Designing a minibinder against a Parcubacteria response regulator

A phenylalanine flanked by a cluster of acidic side chains marks this site on a two-component system response regulator from the Parcubacteria group. Nearby loops offer hydrophobic, amide and further acidic groups. Every structure here was predicted, and every effect on binding came from a model's assessment of the interface, with nothing measured.

Target sequence: MKVLVIDEDKFVINIYESEFHQQNIEVVAAFDGDDGWEKVKAEKPDLIIMELILFKINGFDLIKKIKNDKKLKNIPIVVCSSLNQQDDIDESMKLGALKYFSKQTYSLKQVTKEVLDILISLM

Starting binder, 86 residues: GVERLARKIKKLRKGIPRKERLDVEHELFSILRAMRDEGVIDLDEYDEFYSLVNVLAEPGVPISPEQEKLLRKMLRVIREFLERKA

Modelled complex:
């Protein structure tokens, strides 16, 4: 199982790498929207964890690009974002995100547990 | 400078289109991350400041005197950080 994490914050990437490694899940890191787009195509991950605030391609536009691509649209997208406004949540869900977690209310460990449940359901 | 950032925060509080808001929030969060990573602020200060940014991004919501004090502190810390980088 392979998870792509798209987040500019290396602190966030390091936590996910540690948490998923304990579960024998490979993490691929992307540090901006362009990097995320290239790695979705190259790596074909089983799931994406994505921030919305990204350089180059913002997360809203990136969700749209992925969900409009016939080969990539079925990859689950979980948003984990510093943004917590309901309008942003609603827009990301409308664009095709599977779940939304605000970084203000959910720890990255909690998000990891939720993602593990999703990955198990894909088996 | 900090004056430019303070003007952007003022716009943020009025309510601006999402694309413009994302640019302002992105700049603020990037500065906060840099300050955390360089040890200018600790994790508790980082958490306080980033939560404040989310409050400031709620258009038309007044902030408390405690939040006003925190905003002045955040801008002072950012000013000192940016001046050190100049």
């Amino acid at each position: 199982m392979k998870v792509l994490v798209i987040d500019e914050d290396k602190f966030v990437i390091n936590i996910y790498e540690s948490e998923f490694h304990q579960q024998n899940i490979e993490v691929v890191a992307a540090f901006d929207g362009d990097d995320g787009w290239e790695k979705v195509k190259a790596e074909k991950p089983d799931l994406i964890i994505m921030e919305l605030i990204l350089f180059k391609i913002n997360g809203f536009d990136l969700i749209k690009k992925i969900k409009n691509d016939k080969k990539l649209k079925n990859i689950p997208i979980v948003v984990c974002s510093s943004l917590n406004q309901q309008d942003d949540i609603d827009e990301s869900m409308k664009l095709g995100a599977l779940k939304y977690f605000s970084k203000q209310t959910y720890s990255l460990k909690q998000v990891t547990k939720e993602v593990l449940d999703i990955l198990i359901s894909l088996m | 400078g900090v004056e430019r950032l303070a003007r952007k925060i003022k716009k943020l509080r009025k309510g601006i289109p999402r694309k413009e808001r994302l640019d302002v929030e992105h700049e603020l969060f990037s500065i906060l991350r840099a300050m955390r990573d360089e040890g200018v602020i600790d994790l508790d200060e980082y958490d306080e400041f980033y939560s404040l940014v989310n409050v400031l991004a709620e258009p038309g919501v007044p902030i408390s005197p405690e939040q006003e004090k925190l905003l002045r502190k955040m801008l002072r810390v950012i000013r000192e950080f940016l001046e050190r980088k100049a």

The binder met the site mainly with helices 2 and 3. Each round altered the template, the best design so far. Substituted residues are always the binder's, and the partners they touch are the target's.

1. L22->M, R33->N and R36->M all fell in helix 2. L22 had packed on F60 and L83, while R33 and R36 formed salt bridges with E8 and D9, respectively. The prediction was that this variant, if tested, would come out far behind the template. It had no reliable pose, though removing positive charge opposite an acidic loop was a plausible cost.

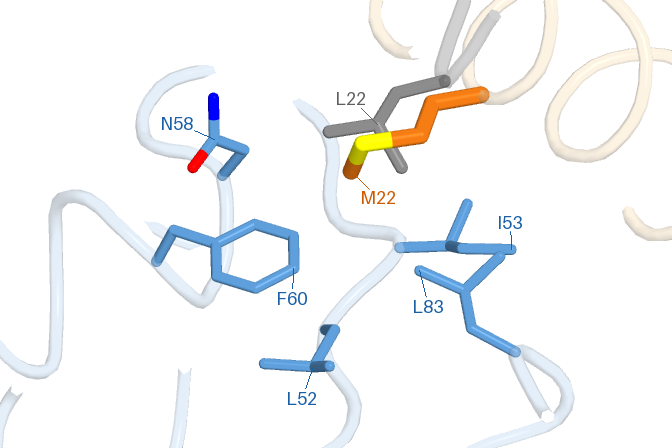
L22->M near target I53, N58, F60 and L83, with the old side chain gray, the new one orange and the target's residues blue. Here and below, any dashes link polar atoms that lie close in one sampled model; only those that persist from model to model count as bonds in the text.

2. Next came R18->Q, E25->K, R36->I and A57->M. R18 had lain on F60 and E91 and paired with D87 and D88, and R36 with D9. E25 grazed I53 and L83, and the backbone of A57 hydrogen-bonded to Q85. Relative to the template, the variant was predicted to bind far worse. It could not be placed with confidence, perhaps because neither glutamine nor isoleucine can replace an arginine's salt bridges.

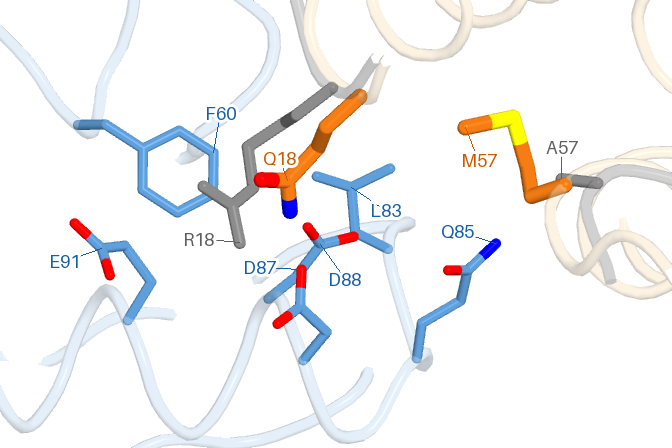
R18->Q and A57->M, laid onto the earlier pose, with target F60, Q85, D87, D88 and E91.

3. L43->F and S51->A changed helix 3, and S64->T a loop. Only S51 had held a steady contact, a hydrogen bond to Q104. Placed in the template, these substitutions shifted predicted binding favorably, and all were carried forward. F43 now packed on target F11, while A51 only brushed Q104. The aromatic pairing likely outweighed the lost bond, although it was not tested alone.

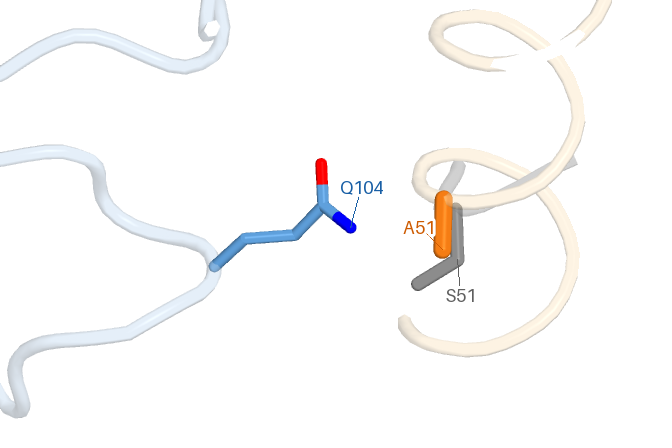
S51->A beside target Q104.

4. This round combined E25->R, Y46->H, A51->D and N54->R. N54 had hydrogen-bonded to Q104 and the S82 backbone and packed on N84. E25 skimmed I53 and L83, Y46 skimmed D9, and A51 Q104. In a test, the variant was expected to fall behind the template. R25 gained bonds to Q85 and D88, and D51 to Q104, but binder R18 left F60 and binder Y50 left Q104. The new polar contacts may have come at the expense of existing packing.

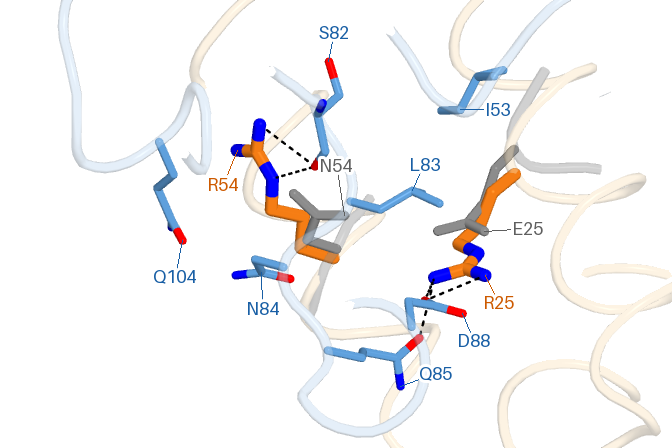
N54->R and E25->R among target S82, L83, N84, Q85, D88 and Q104.

5. R33->I, M35->L and Y50->S followed. R33 had paired with E8 and rested on D9, M35 had no steady partner, and Y50 packed on K103 and Q104 and bonded to their backbone. The variant was predicted to bind better than the template, and replaced it. I33 still rested on D9, S50 scarcely reached Q104, and binder R21 gained a salt bridge to D87. The contacts did not readily explain the gain, but the old bonds of R33 and Y50 appeared dispensable.

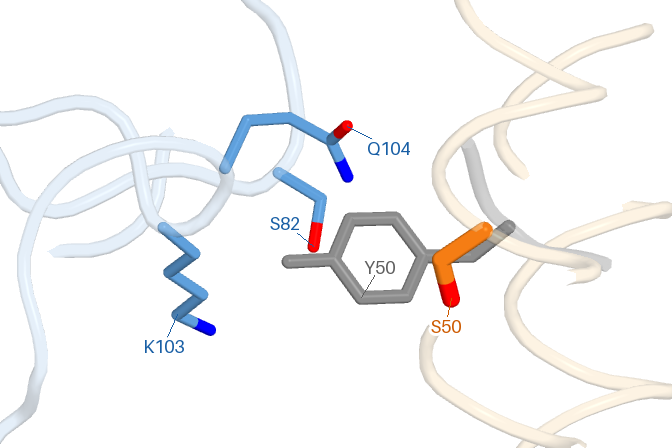
Y50->S near target S82, K103 and Q104.

6. The substitutions were R18->H, R21->W, E25->D and N54->Q. Both arginines had paired with D87 and D88, E25 lay on L83 close to D88, and N54 held S82 and N84. Together they shifted predicted binding sharply for the worse, and no dependable pose emerged. Removing both arginines while keeping an acid at 25 probably left this face poorly matched to the acidic cluster.

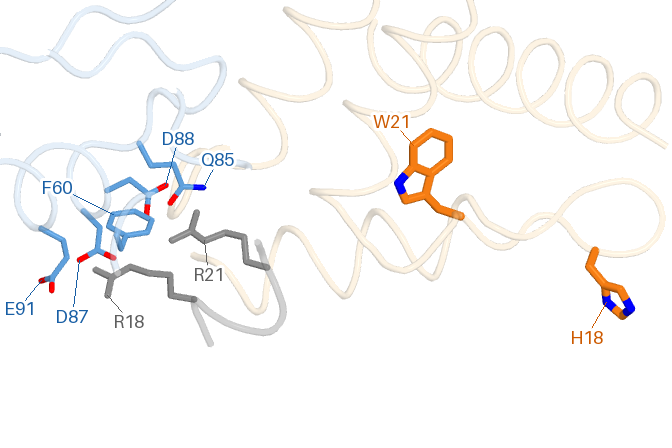
R18->H and R21->W, laid onto the earlier pose, with target F60, Q85, D87, D88 and E91.

7. H26->L came with R36->T and P59->N. H26 had hydrogen-bonded to E8 and nestled against I53, L54 and F55. R36 engaged D9 and F11, and P59 just reached Q85. If tested, this variant was predicted to trail the template by a wide margin. Its placement was uncertain, so the cause was too, though the salt bridge to D9 was again a candidate.

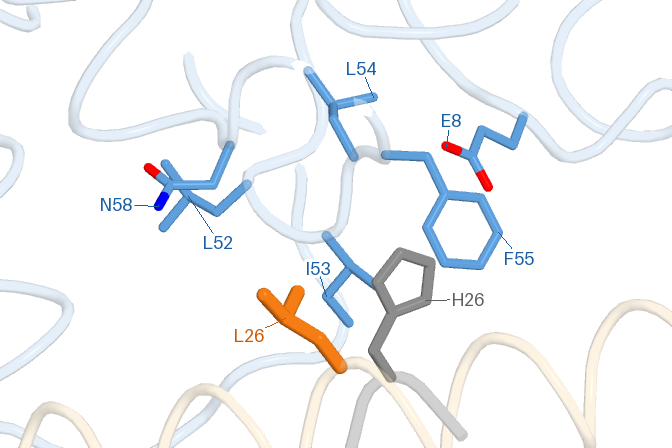
H26->L with target E8, I53, L54 and F55.

8. F29->A, F43->K and E58->D were made together. F29 had packed on I53 and S82, F43 on F11, and E58 lightly touched Q85. Relative to the template, computed binding was much weaker. K43 still lay on F11 and D58 still grazed Q85, but A29 reached nothing steadily. The gap left by the ring at 29 seemed the likeliest cause.

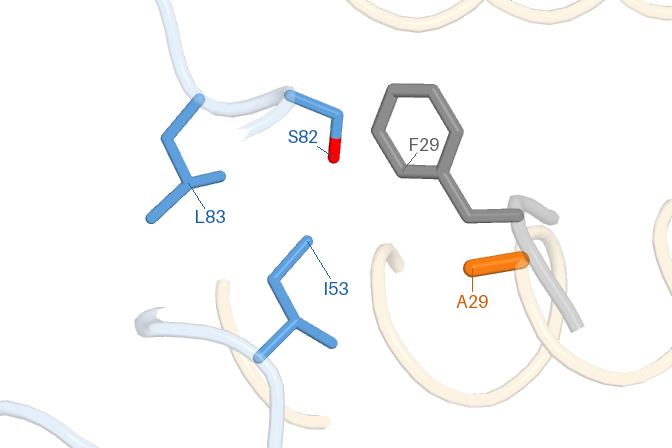
F29->A opposite target I53, S82 and L83.

9. This round brought G1->S, V24->I, E25->L and E58->D. G1 and V24 had no steady partners, E25 lay on L83 with its charge near D88, and E58 brushed Q85. The set moved predicted binding in a favorable direction and became the template. L25 lightly touched I53 and L83, and D58 packed on Q85. Although binder R18 and R21 lost their salt bridges to D87, relieving the repulsion with D88 may have mattered more.

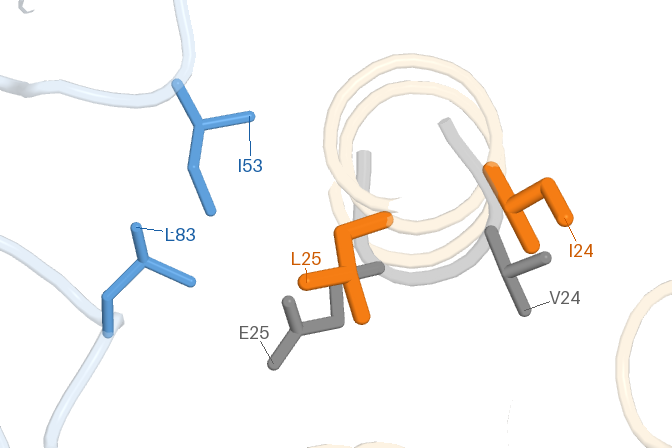
E25->L and V24->I near target I53 and L83.

10. H26->I, R36->Y and A51->E were tried next. H26 had bonded to E8 and packed on I53, L54 and F55, R36 paired with D9, and A51 skimmed Q104. A test was expected to put the variant far behind the template. I26 kept the hydrophobic packing without the bond, Y36 only grazed F11, and E51 had no steady partner. Lost polar pairing with the acidic loop was a likely contributor.

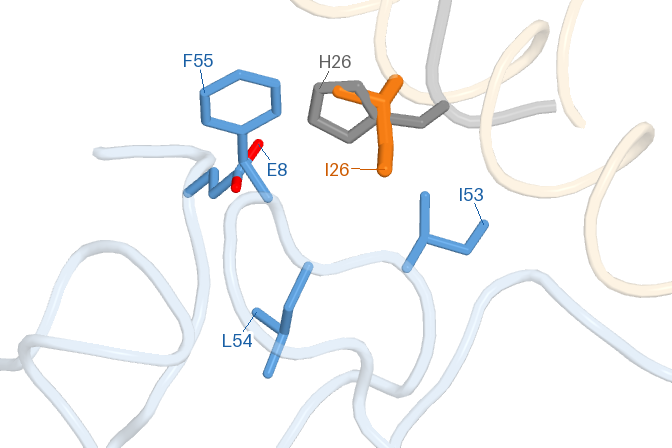
H26->I against target E8, I53, L54 and F55.

11. R21->Y, R36->V and N54->D replaced the partners of D88, D9 and the S82–N84 loop, respectively. Compared with the template, the variant was expected to bind far worse, and it yielded no trustworthy pose. Removing two positive charges and adding a negative one presumably suited this acidic surface badly.

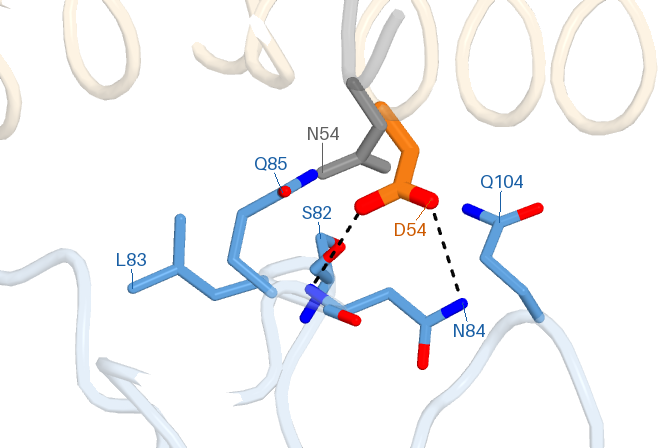
N54->D near target S82, L83, N84, Q85 and Q104.

12. F29->M, I33->L and R36->N ran along helix 2. F29 had rested on I53 and S82, I33 on D9, and R36 formed its salt bridge to D9. In the template, they shifted modelled binding strongly downward. M29 found no steady contact, L33 only brushed its neighbors, and N36 turned to K10 and F11. Binder H26 also lost I53 and L54. Methionine apparently could not stand in for the ring, though the lost salt bridge may have contributed as much.

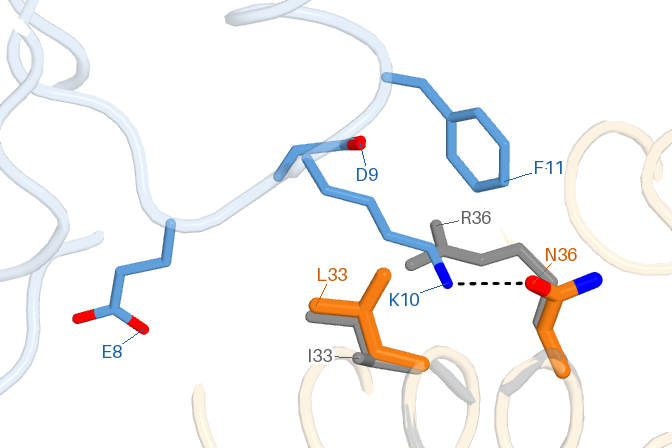
R36->N and I33->L, with the old binder laid onto the new pose, beside target E8, D9, K10 and F11.

13. R18->Y, R21->N and H26->N were combined. Both arginines had paired with D88, R18 also touched F60, D87 and E91, and H26 spanned E8 and the I53–F55 loop. If tested, the variant was predicted to finish well behind the template. Y18 still packed on F60 and N26 on I53 and F55, but N21 lost contact. No salt bridge to D88 remained, which suggested that packing could not substitute for charge there.

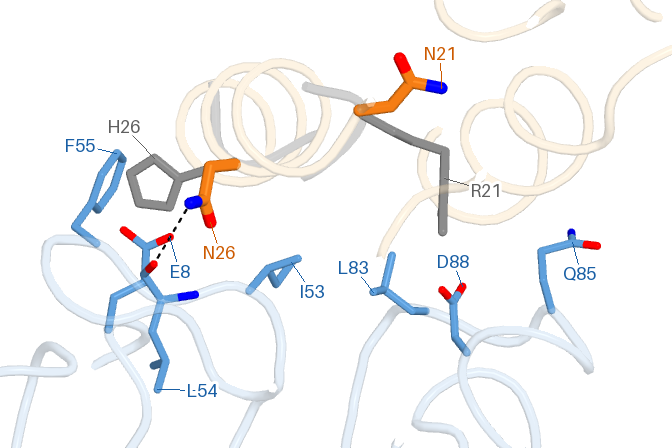
H26->N and R21->N with target E8, I53, L54, F55, Q85 and D88.

14. The next set was L22->W, A51->S and N54->S. L22 had packed on N58 and F60, A51 grazed Q104, and N54 held S82 and N84. Relative to the template, the variant was predicted to bind much worse. W22 added I53 and L54, S51 still only grazed Q104, and S54 kept the S82 bond but lost N84. Binder R18 lost its bond to the D87 backbone, so the bulky indole may have disturbed its neighbor's fit.

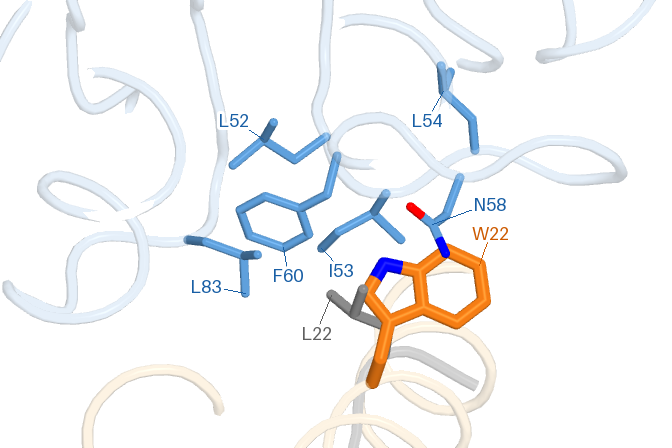
L22->W among target I53, L54, N58 and F60.

15. R18->S, L22->A, L25->Q and R36->K all lay in helix 2. R18 and L22 had shared F60, R18 paired with D88, L25 skimmed I53 and L83, and R36 paired with D9. They caused a large unfavorable shift in predicted binding. K36 preserved the salt bridge, S18 bonded to D87 and Q25 packed on L83, but neither S18 nor A22 reached F60. Uncovering that ring was the likely cost.

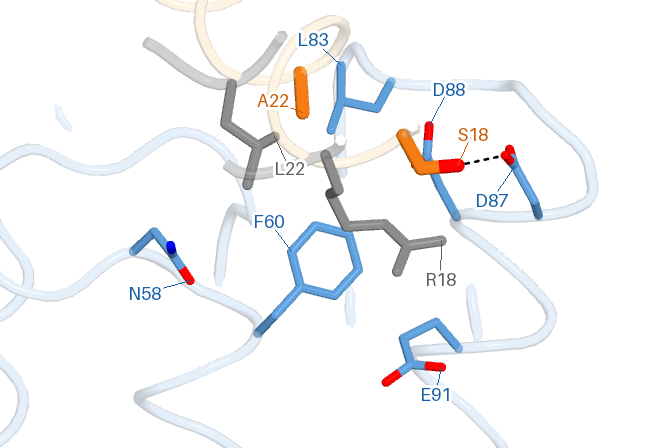
R18->S and L22->A near target F60, D87, D88 and E91.

16. F43->L, S50->N and A51->P altered helix 3. F43 had packed on F11, while S50 and A51 only skirted Q104. The variant was expected to test behind the template. L43 lost F11, and N50 and P51 stayed marginal. The lost packing could explain this, as could a proline straining the helix.

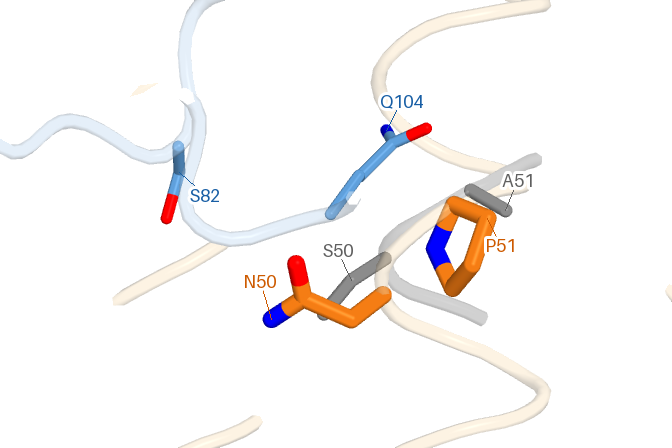
S50->N and A51->P near target S82 and Q104.

17. H26->T, F43->R and A57->S were introduced together. H26 had engaged E8 and the I53–F55 loop, F43 lay on F11, and A57 bonded to Q85 through its backbone. The variant was predicted to bind about as well as the template, which was retained. T26 kept I53 and F55, R43 packed on F11, and S57 added a bond to Q85. Binder S30 picked up E8, perhaps compensating for the histidine.

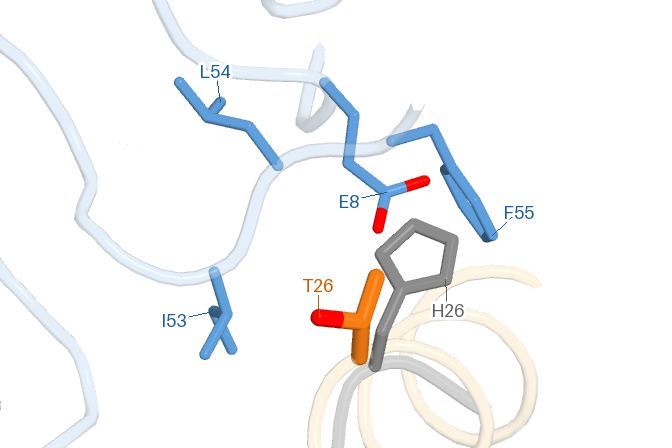
H26->T with target E8, I53, L54 and F55.

The best design was that of round 9, which also carried the substitutions of rounds 3 and 5. It had a confidently modelled interface and was predicted to bind far better than the start.

Final binder: SVERLARKIKKLRKGIPRKERLDILHELFSILIALRDEGVIDFDEYDEFSALVNVLADPGVPITPEQEKLLRKMLRVIREFLERKA

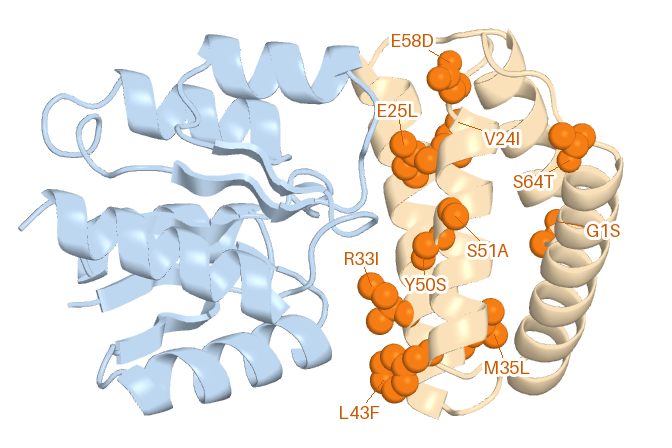
The final complex, with the target pale blue, the binder pale orange and side chains that differ from the start as orange spheres.

Because substitutions came in groups, the preferences at single positions remained inferences. The predictions favored positive charge facing the target's acids, with binder R18 and R21 at D88 and R36 at D9. They also favored close hydrophobic packing: R18 and a medium-sized L22 on target F60, F29 on I53, and a side chain at 43 long enough to reach F11. Binder 26 covered I53 and F55, with histidine or, in one combination, threonine. Along the target's S82–Q85 loop, binder N54 and the backbone of A57 supplied hydrogen bonds.

The favored design had leucine in place of an acid at binder 25, near target D88, and small residues at 50 and 51, where bonds to Q104 seemed optional. The predictions argued against stripping the charge from binder 18, 21 or 36, losing the ring at 29, replacing N54, or making 22 much larger or smaller.